# Nanobody substitutions against a DUF2007 domain-containing protein

The target is a DUF2007 domain-containing protein from Eubacteriales.

Target sequence: MTQYCNRCCLPFDGECCPVCGRKNAKQIGPNDLCFLTEKEQLWSGMLADVLNQQKIPFVQKNVFGAGMAMKIGLMNERIRFYVFYGHLAEAKMIVDELFSPLSEE

Starting nanobody, numbered sequentially along the chain: EVQLVESGGGLVQAGESLRLSCAASGSDSEPHFSGWYRQPPGKQREGVAAINGYDREAYAESVKGRFAISKANAKNTVYLQMNSLRPEDTAVYYCKVLILSKFYWGQGTQVTVSS

Backbone model:
Amino acid sequence: MTQYCNRCCLPFDGECCPVCGRKNAKQIGPNDLCFLTEKEQLWSGMLADVLNQQKIPFVQKNVFGAGMAMKIGLMNERIRFYVFYGHLAEAKMIVDELFSPLSEE
Amino acid sequence: EVQLVESGGGLVQAGESLRLSCAASGSDSEPHFSGWYRQPPGKQREGVAAINGYDREAYAESVKGRFAISKANAKNTVYLQMNSLRPEDTAVYYCKVLILSKFYWGQGTQVTVSS
Repeated sequence: MTQYCNRCCLPFDGECCPVCGRKNAKQIGPNDLCFLTEKEQLWSGMLADVLNQQKIPFVQKNVFGAGMAMKIGLMNERIRFYVFYGHLAEAKMIVDELFSPLSEE
Repeated sequence: EVQLVESGGGLVQAGESLRLSCAASGSDSEPHFSGWYRQPPGKQREGVAAINGYDREAYAESVKGRFAISKANAKNTVYLQMNSLRPEDTAVYYCKVLILSKFYWGQGTQVTVSS
């Protein structure tokens, strides 16, 4: 049921990847690398440290935002985080806790 | 059974300083992460500053250079020194800590900065 798009690093349900439109790339497995989140440099180091402390292996990649390419010095550089599918749910909970607003208003 | 107690909030004039404290009780373990968040009136809560077990610090851009986070490990307490306060810093400030594998929130403390 849950499939994996290796181009977008995404698990998905349905006929095709919601990002790139490719069909039926493969069934997802626990060792498929999945996009977790993208954070600005301010908080990316904090997330990396927490993931390490919680023993969750991850990969990070630098990405420059298109709208920030013209700024002097540091563009609002963004860091993309990827984790193996077997850790994705756990890693998402950590991201939600670090960055979500309070649930009750 | 972990409890977080924030203190140090209040009413101050712009340009003045406050120091917030968040003391954790009910656990022998030190936090892996301690952070301050604030909710301005009518807005969503936002991250302000954080410090972790490796002493890495992170700050929101709007407070960088004015606020400083620190901790006293022996007391399981995290502090937020807020200098050069502005009316836009008015908010309820919350601490959040990660102890072992659980996150805990404090009850919040009001900071009001008048012009």

All structures and binding effects described here, however plausible, are computed predictions and have not been measured.

## Positions across the three CDRs

The first candidate, A50K/L98T, alters binder CDR2 and CDR3. The starting design, which is the first incumbent, has no reliable placement on the target, so neither original residue has assignable contacts. The candidate is likely a poorer binder. It too lacks a dependable pose, leaving the decline unexplained.

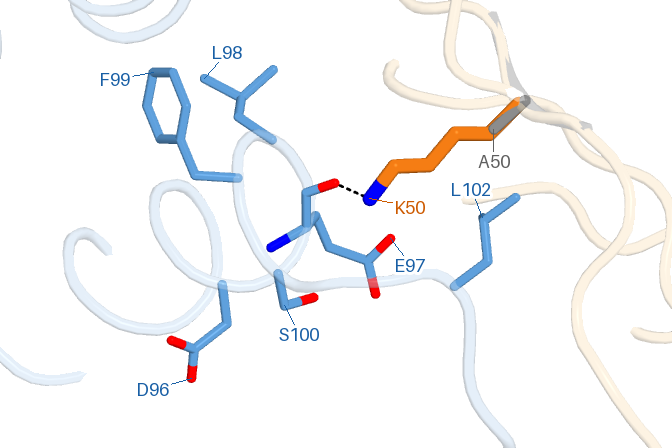
A50K near target Glu97, Leu98 and Phe99, with the old binder laid onto the new pose, the old side chain gray, the new one orange and target residues blue. Only one of the repeated predictions is pictured each time, with dashes for its possible hydrogen bonds; the text goes by what most predictions agree on, which may be fewer bonds.

K96Y/F103Y puts tyrosine at two CDR3 positions whose partners are unknown. Predicted recognition of the target is poorer than in the incumbent. A positive charge is removed and hydroxyls are added, but the docking remains uncertain.

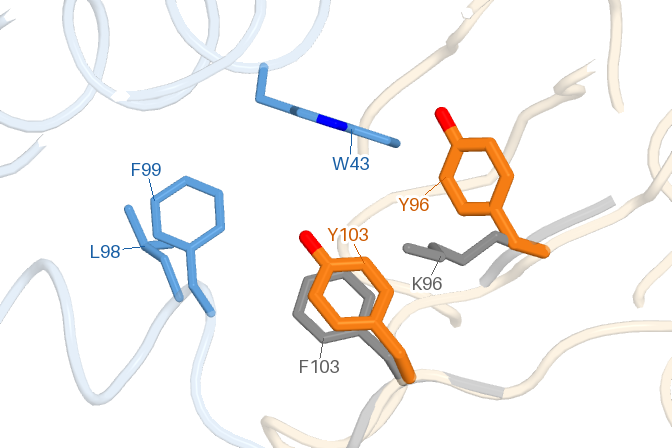
K96Y/F103Y near target Trp43, Leu98 and Phe99, with the old binder overlaid on the new pose.

N52L/F103K makes a CDR2 position hydrophobic and a CDR3 position charged, again without known contacts. With this pair, modelled binding weakens, and no trustworthy complex emerges to show why.

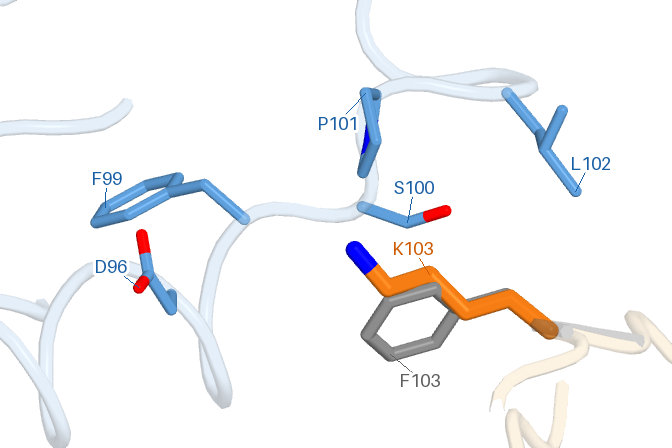
F103K near target Asp96, Phe99 and Pro101, with the old binder overlaid on the new pose.

H32L/A58L introduces leucine into both CDR1 and CDR2 of the same unplaced binder. Predicted binding stays about where it was. The added hydrophobic surface does not settle the pose, and the incumbent stands.

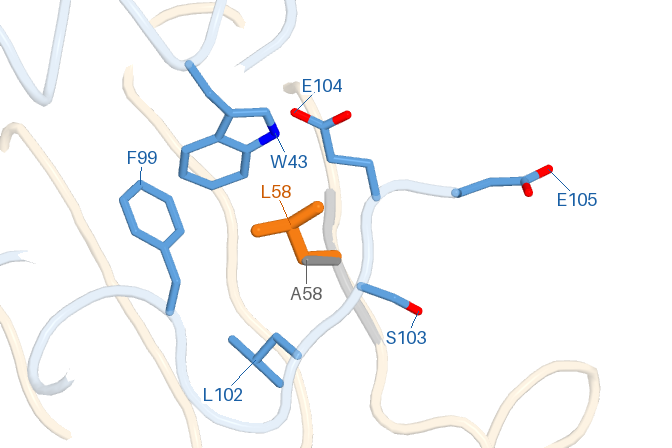
A58L near target Trp43, Phe99 and Leu102, with the old binder overlaid on the new pose.

Y54N/A58L pairs that leucine with a CDR2 change from a ring to a small amide. The pair is likely detrimental to binding. Because A58L also occurs in a neutral candidate, losing binder Tyr54 may be the cause, though no contacts are available to support this.

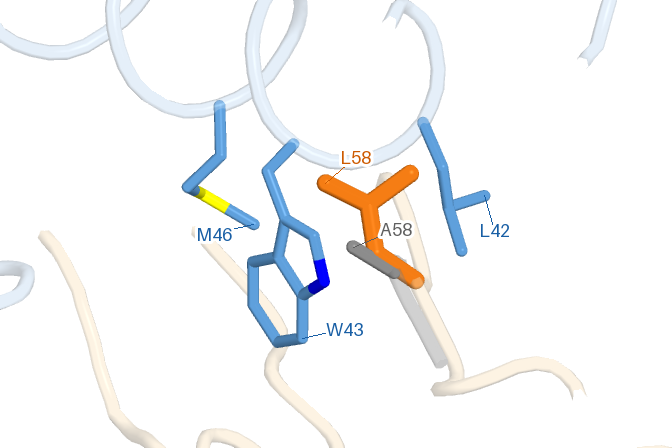
A58L beside target Leu42, Trp43 and Met46.

A58V/K96R adds a branched side chain in CDR2 and swaps one positive residue for another in CDR3. The computed result is a regression from the incumbent, with the binding geometry still undetermined.

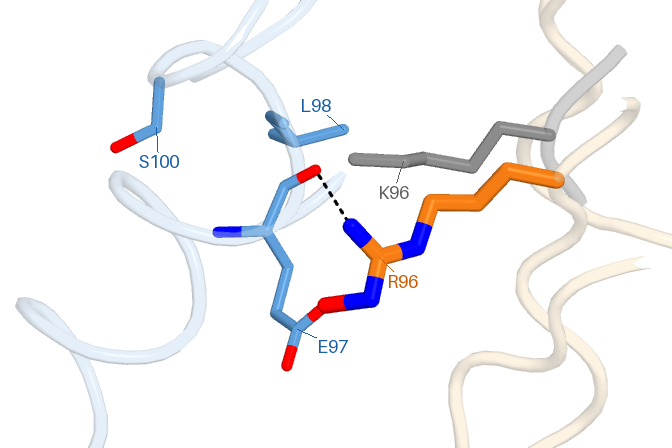
K96R beside target Glu97, Leu98 and Ser100.

I51L/L98Y changes the branching of a CDR2 residue and makes a CDR3 residue aromatic, neither having an established partner. This is likely a weaker binder than the incumbent, and its pose is too uncertain to interpret.

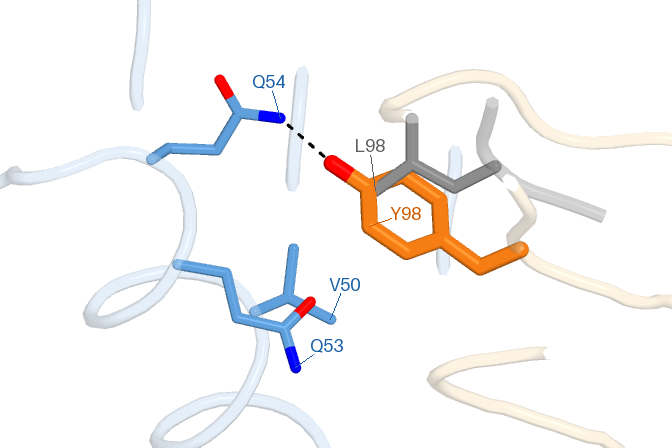
L98Y beside target Val50, Gln53 and Gln54.

F33W/N52T enlarges a CDR1 ring and replaces a CDR2 amide with a hydroxyl-bearing side chain, also at positions without assigned contacts. Predicted recognition is greatly improved, and this candidate becomes the incumbent. A defined complex now appears, in which binder Trp33 rests against target Met46, Val50 and Leu98. Binder Thr52 contacts target Met46 and Asp49 and hydrogen bonds to the latter. The broad indole plausibly fills a hydrophobic patch between helices while threonine suits its polar border, but their contributions cannot be separated.

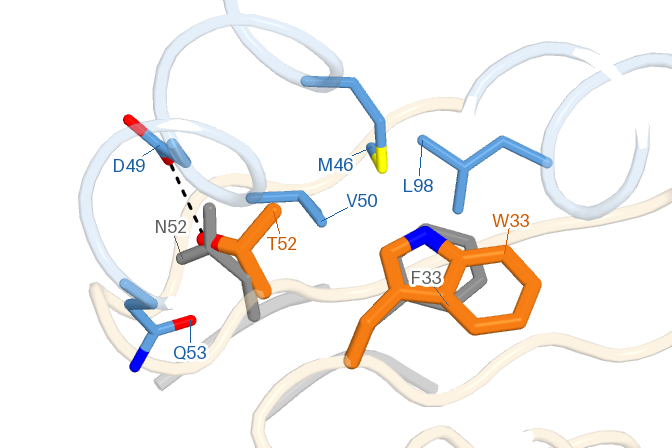
F33W/N52T with target Met46, Asp49, Val50, Gln53 and Leu98.

## Contacts around target Asp49, Gln54 and Glu97

Y54E/S101P replaces binder Tyr54, which lies against target Asp49 and Gln53, and CDR3 Ser101, which hydrogen bonds to target Gln54. With these substitutions, predicted binding weakens sharply and the pose becomes unreliable. Glutamate may be repelled by target Asp49, while proline removes hydrogen bond donors and constrains the loop.

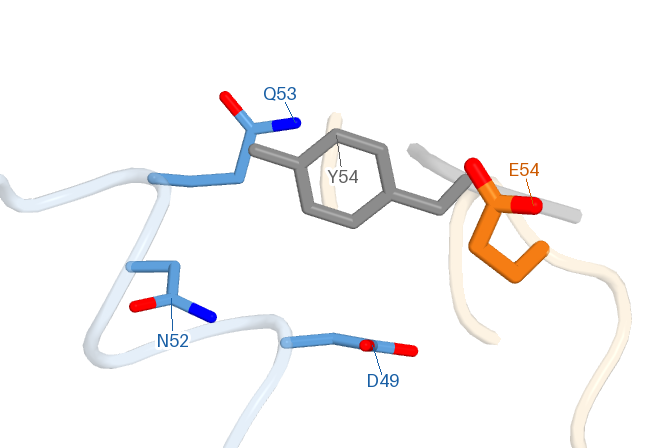
Y54E beside target Asp49, Asn52 and Gln53.

Y54V/R56S changes the same tyrosine together with binder Arg56. The arginine forms a salt bridge with target Asp49, lies against it and Gly45, and hydrogen bonds to the Gly45 backbone. Expected binding goes down steeply. No dependable pose remains, probably because the shorter side chains supply neither the ring surface nor the complementary charge.

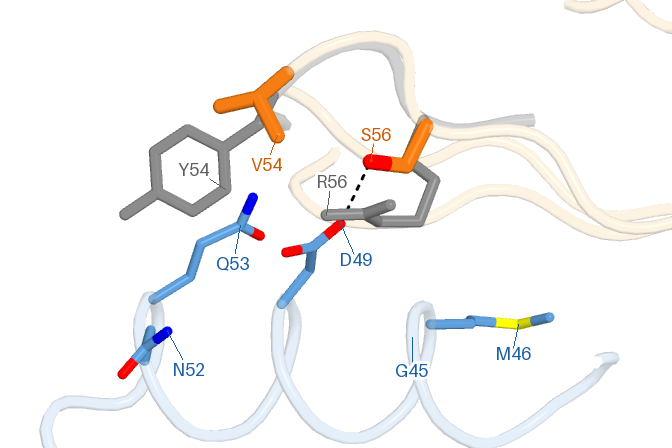
Y54V/R56S with target Gly45, Met46, Asp49, Asn52 and Gln53.

A50V/K96N affects binder Ala50, which touches target Met46, and Lys96, which engages target Glu97 through packing, a salt bridge and a backbone hydrogen bond. The pair is likely very detrimental to binding. The complex loses definition. Asparagine cannot preserve the charge pair, and valine may crowd the surface near target Met46.

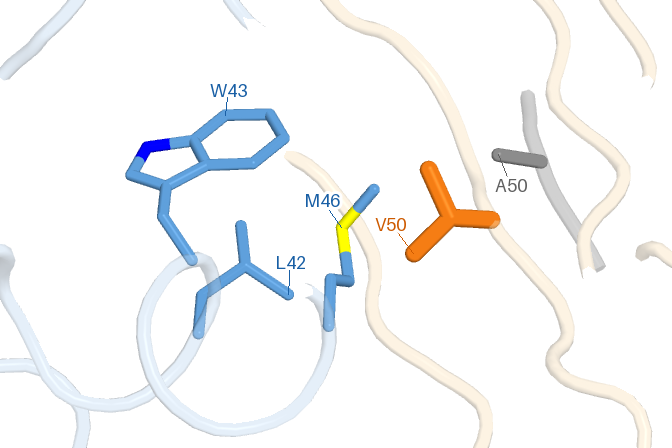
A50V beside target Leu42, Trp43 and Met46.

A50Y/R56N again replaces the alanine next to target Met46 and the arginine paired with target Asp49. The prediction is a regression from the incumbent, with no secure docking. Loss of the salt bridge is a reasonable explanation, although the bulky tyrosine could also contribute.

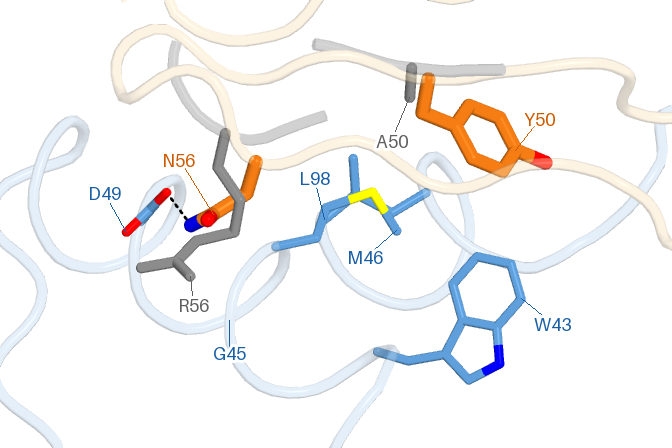
A50Y/R56N with target Trp43, Gly45, Met46, Asp49 and Leu98.

## The CDR2 edge by target Leu42 and Trp43

A58Y/Y59S changes binder Ala58, which contacts target Trp43, and Tyr59, which only grazes target Leu42 and Trp43. The candidate is likely a better binder and becomes the incumbent. Binder Tyr58 spreads over target Trp43, Gly45 and Met46, hydrogen bonding to Asp49 and to the backbone of Gly45 and Met46. Binder Ser59 remains peripheral, so the new ring is the more plausible, though unproven, source of the gain.

Elsewhere, binder Tyr54 reaches target Asn52, and binder Phe103 reaches target Ile94. Binder His32 loses a hydrogen bond to target Gln54, while binder Tyr37 and Ala50 draw back from target Pro101 and Met46, respectively.

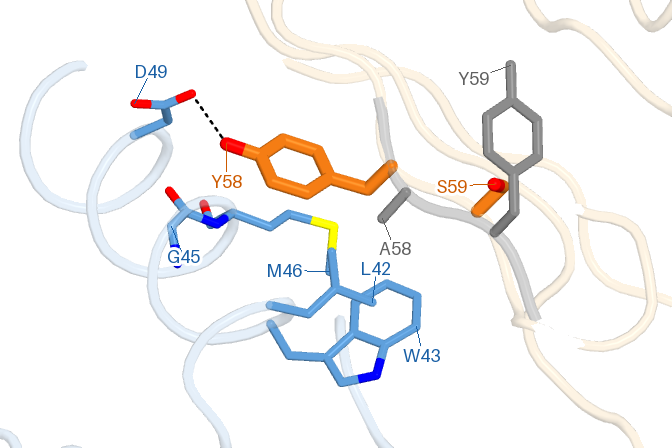
A58Y/Y59S with target Leu42, Trp43, Gly45, Met46 and Asp49.

H32S/Y58P replaces that newly placed tyrosine and binder His32, which contacts target Gln53 and forms a backbone hydrogen bond with it. Predicted recognition is about equal to that of the incumbent, which is retained. Binder Ser32 keeps both interactions, and Pro58 covers target Trp43 and Met46 without the tyrosine's hydrogen bonds. Binder Thr52 and Arg56 add contacts with target Met46 and Gly45, respectively. These may compensate, or nonpolar coverage may matter more at position 58 than hydrogen bonding does.

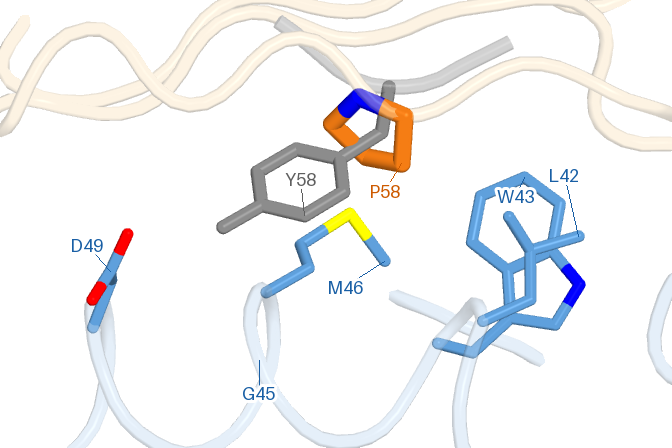
Y58P with target Leu42, Trp43, Gly45, Met46 and Asp49.

## The loops facing target Gln53 and Gln54

G53H/L100G changes CDR2 Gly53, which scarcely reaches target Gln53, and CDR3 Leu100, which forms a backbone hydrogen bond with target Gln54. With this pair, modelled binding improves, and both substitutions are carried forward. Binder His53 now lies against target Gln53, in place of the contact from binder Tyr54, and Gly100 keeps the hydrogen bond. Binder Gln44, Thr52 and Tyr58 gain contacts with target Pro101, Met46 and Leu42, respectively. The added ring, a more flexible CDR3 or both may let the binder seat more closely.

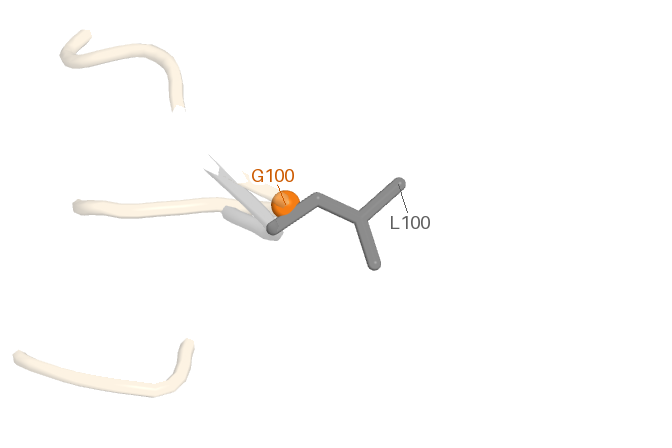
L100G, with no target residue close enough to be drawn.

A50T/Y54M replaces binder Ala50, now only marginally touching target Met46, and Tyr54, which rests on target Asp49 and Asn52. Predicted binding goes down. Binder Thr50 stays marginal, and Met54 contacts only target Asp49. Binder His53 and Arg56 add packing nearby, but Tyr37 and Tyr58 lose hydrogen bonds to the target backbone, and Gln44 leaves target Pro101. A flexible methionine probably covers this helix less well than a flat ring.

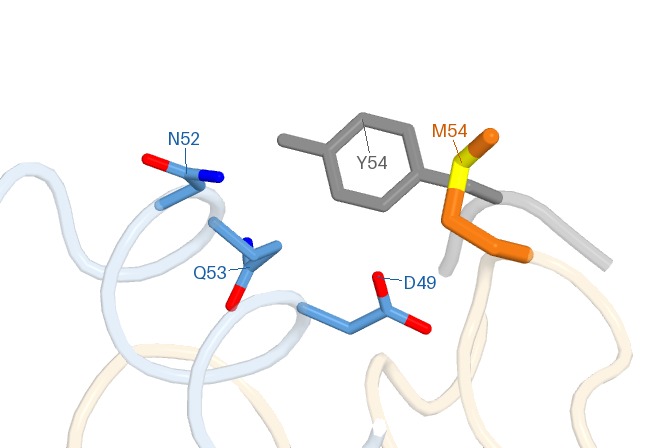
Y54M beside target Asp49, Asn52 and Gln53.

H53N/S101M changes binder His53, against target Gln53, and Ser101, now only loosely touching target Gln54. The pair is likely detrimental to binding. Binder Asn53 retains the Gln53 contact, Met101 merely brushes target Gln54 and Met93, and binder Thr52 loses target Met46. These small differences do not clearly explain the decline.

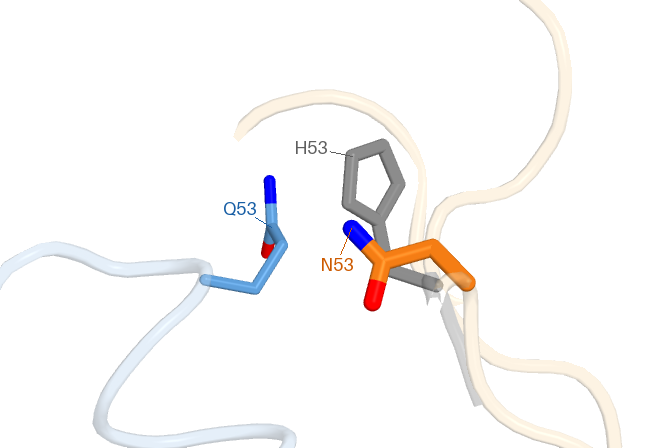
H53N beside target Gln53.

K96R/G100D alters the binder lysine paired with target Glu97 and the glycine hydrogen bonded to target Gln54. The computed outcome is a large regression from the incumbent. Binder Arg96 preserves the lysine's interactions, whereas Asp100 has no persistent target contact. Binder Tyr37 loses its hydrogen bond to the target Glu97 backbone, and binder Gln44 and Tyr58 lose target Pro101 and Leu42. Since leucine and glycine both support the bond at position 100, aspartate's charge is a likelier problem than its size. The arginine may nonetheless share responsibility.

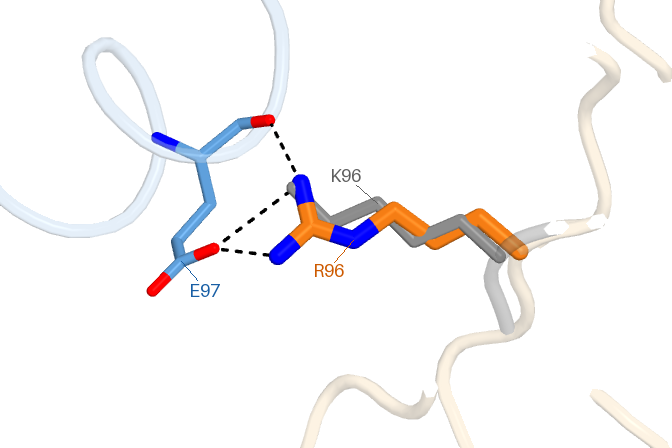
K96R beside target Glu97.

## The assembled interface

The best design combines F33W/N52T, A58Y/Y59S and G53H/L100G. It is predicted to bind far better than the start, with moderate confidence in the modelled interface.

Final nanobody sequence: EVQLVESGGGLVQAGESLRLSCAASGSDSEPHWSGWYRQPPGKQREGVAAITHYDREYSAESVKGRFAISKANAKNTVYLQMNSLRPEDTAVYYCKVLIGSKFYWGQGTQVTVSS

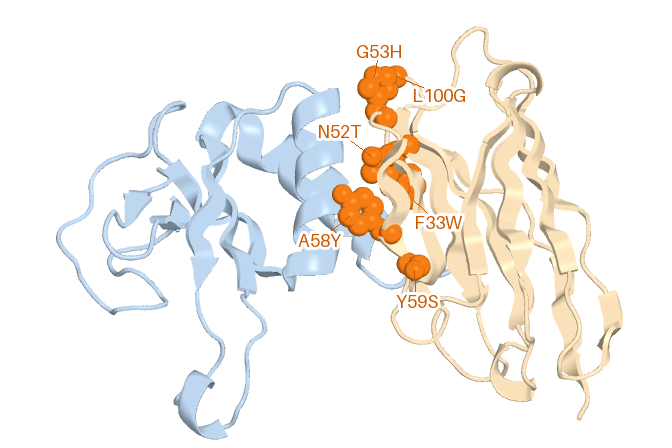
The final complex, with the target pale blue, the binder pale orange and side chains that differ from the start as orange spheres.

The predictions favor a large aromatic residue at binder position 33, covering target Met46, Val50 and Leu98, with Phe103 extending the coverage to target Ile94. Around target Asp49, they favor a small hydrogen-bonding threonine at 52, a tyrosine at 54 and a positive arginine at 56. Binder position 58 appears to need coverage of target Trp43 and Met46, which tyrosine or proline can provide.

Target Gln53 is met by binder His53 and by position 32, where serine also appears tolerated. Target Gln54 contacts binder Leu98 and the backbone of Gly100. Binder Lys96 complements target Glu97, while framework Tyr37 hydrogen bonds to the neighboring target backbone. Framework Gln44, Arg45 and Trp105 cover target Pro101 and Leu102.

The predictions disfavor candidates that remove the charge at binder position 56, replace Lys96 or Tyr54, enlarge Ala50 or Ser101, or place an acid at 54 or 100. Because every substitution is tested in a pair, these preferences for individual positions remain inferences.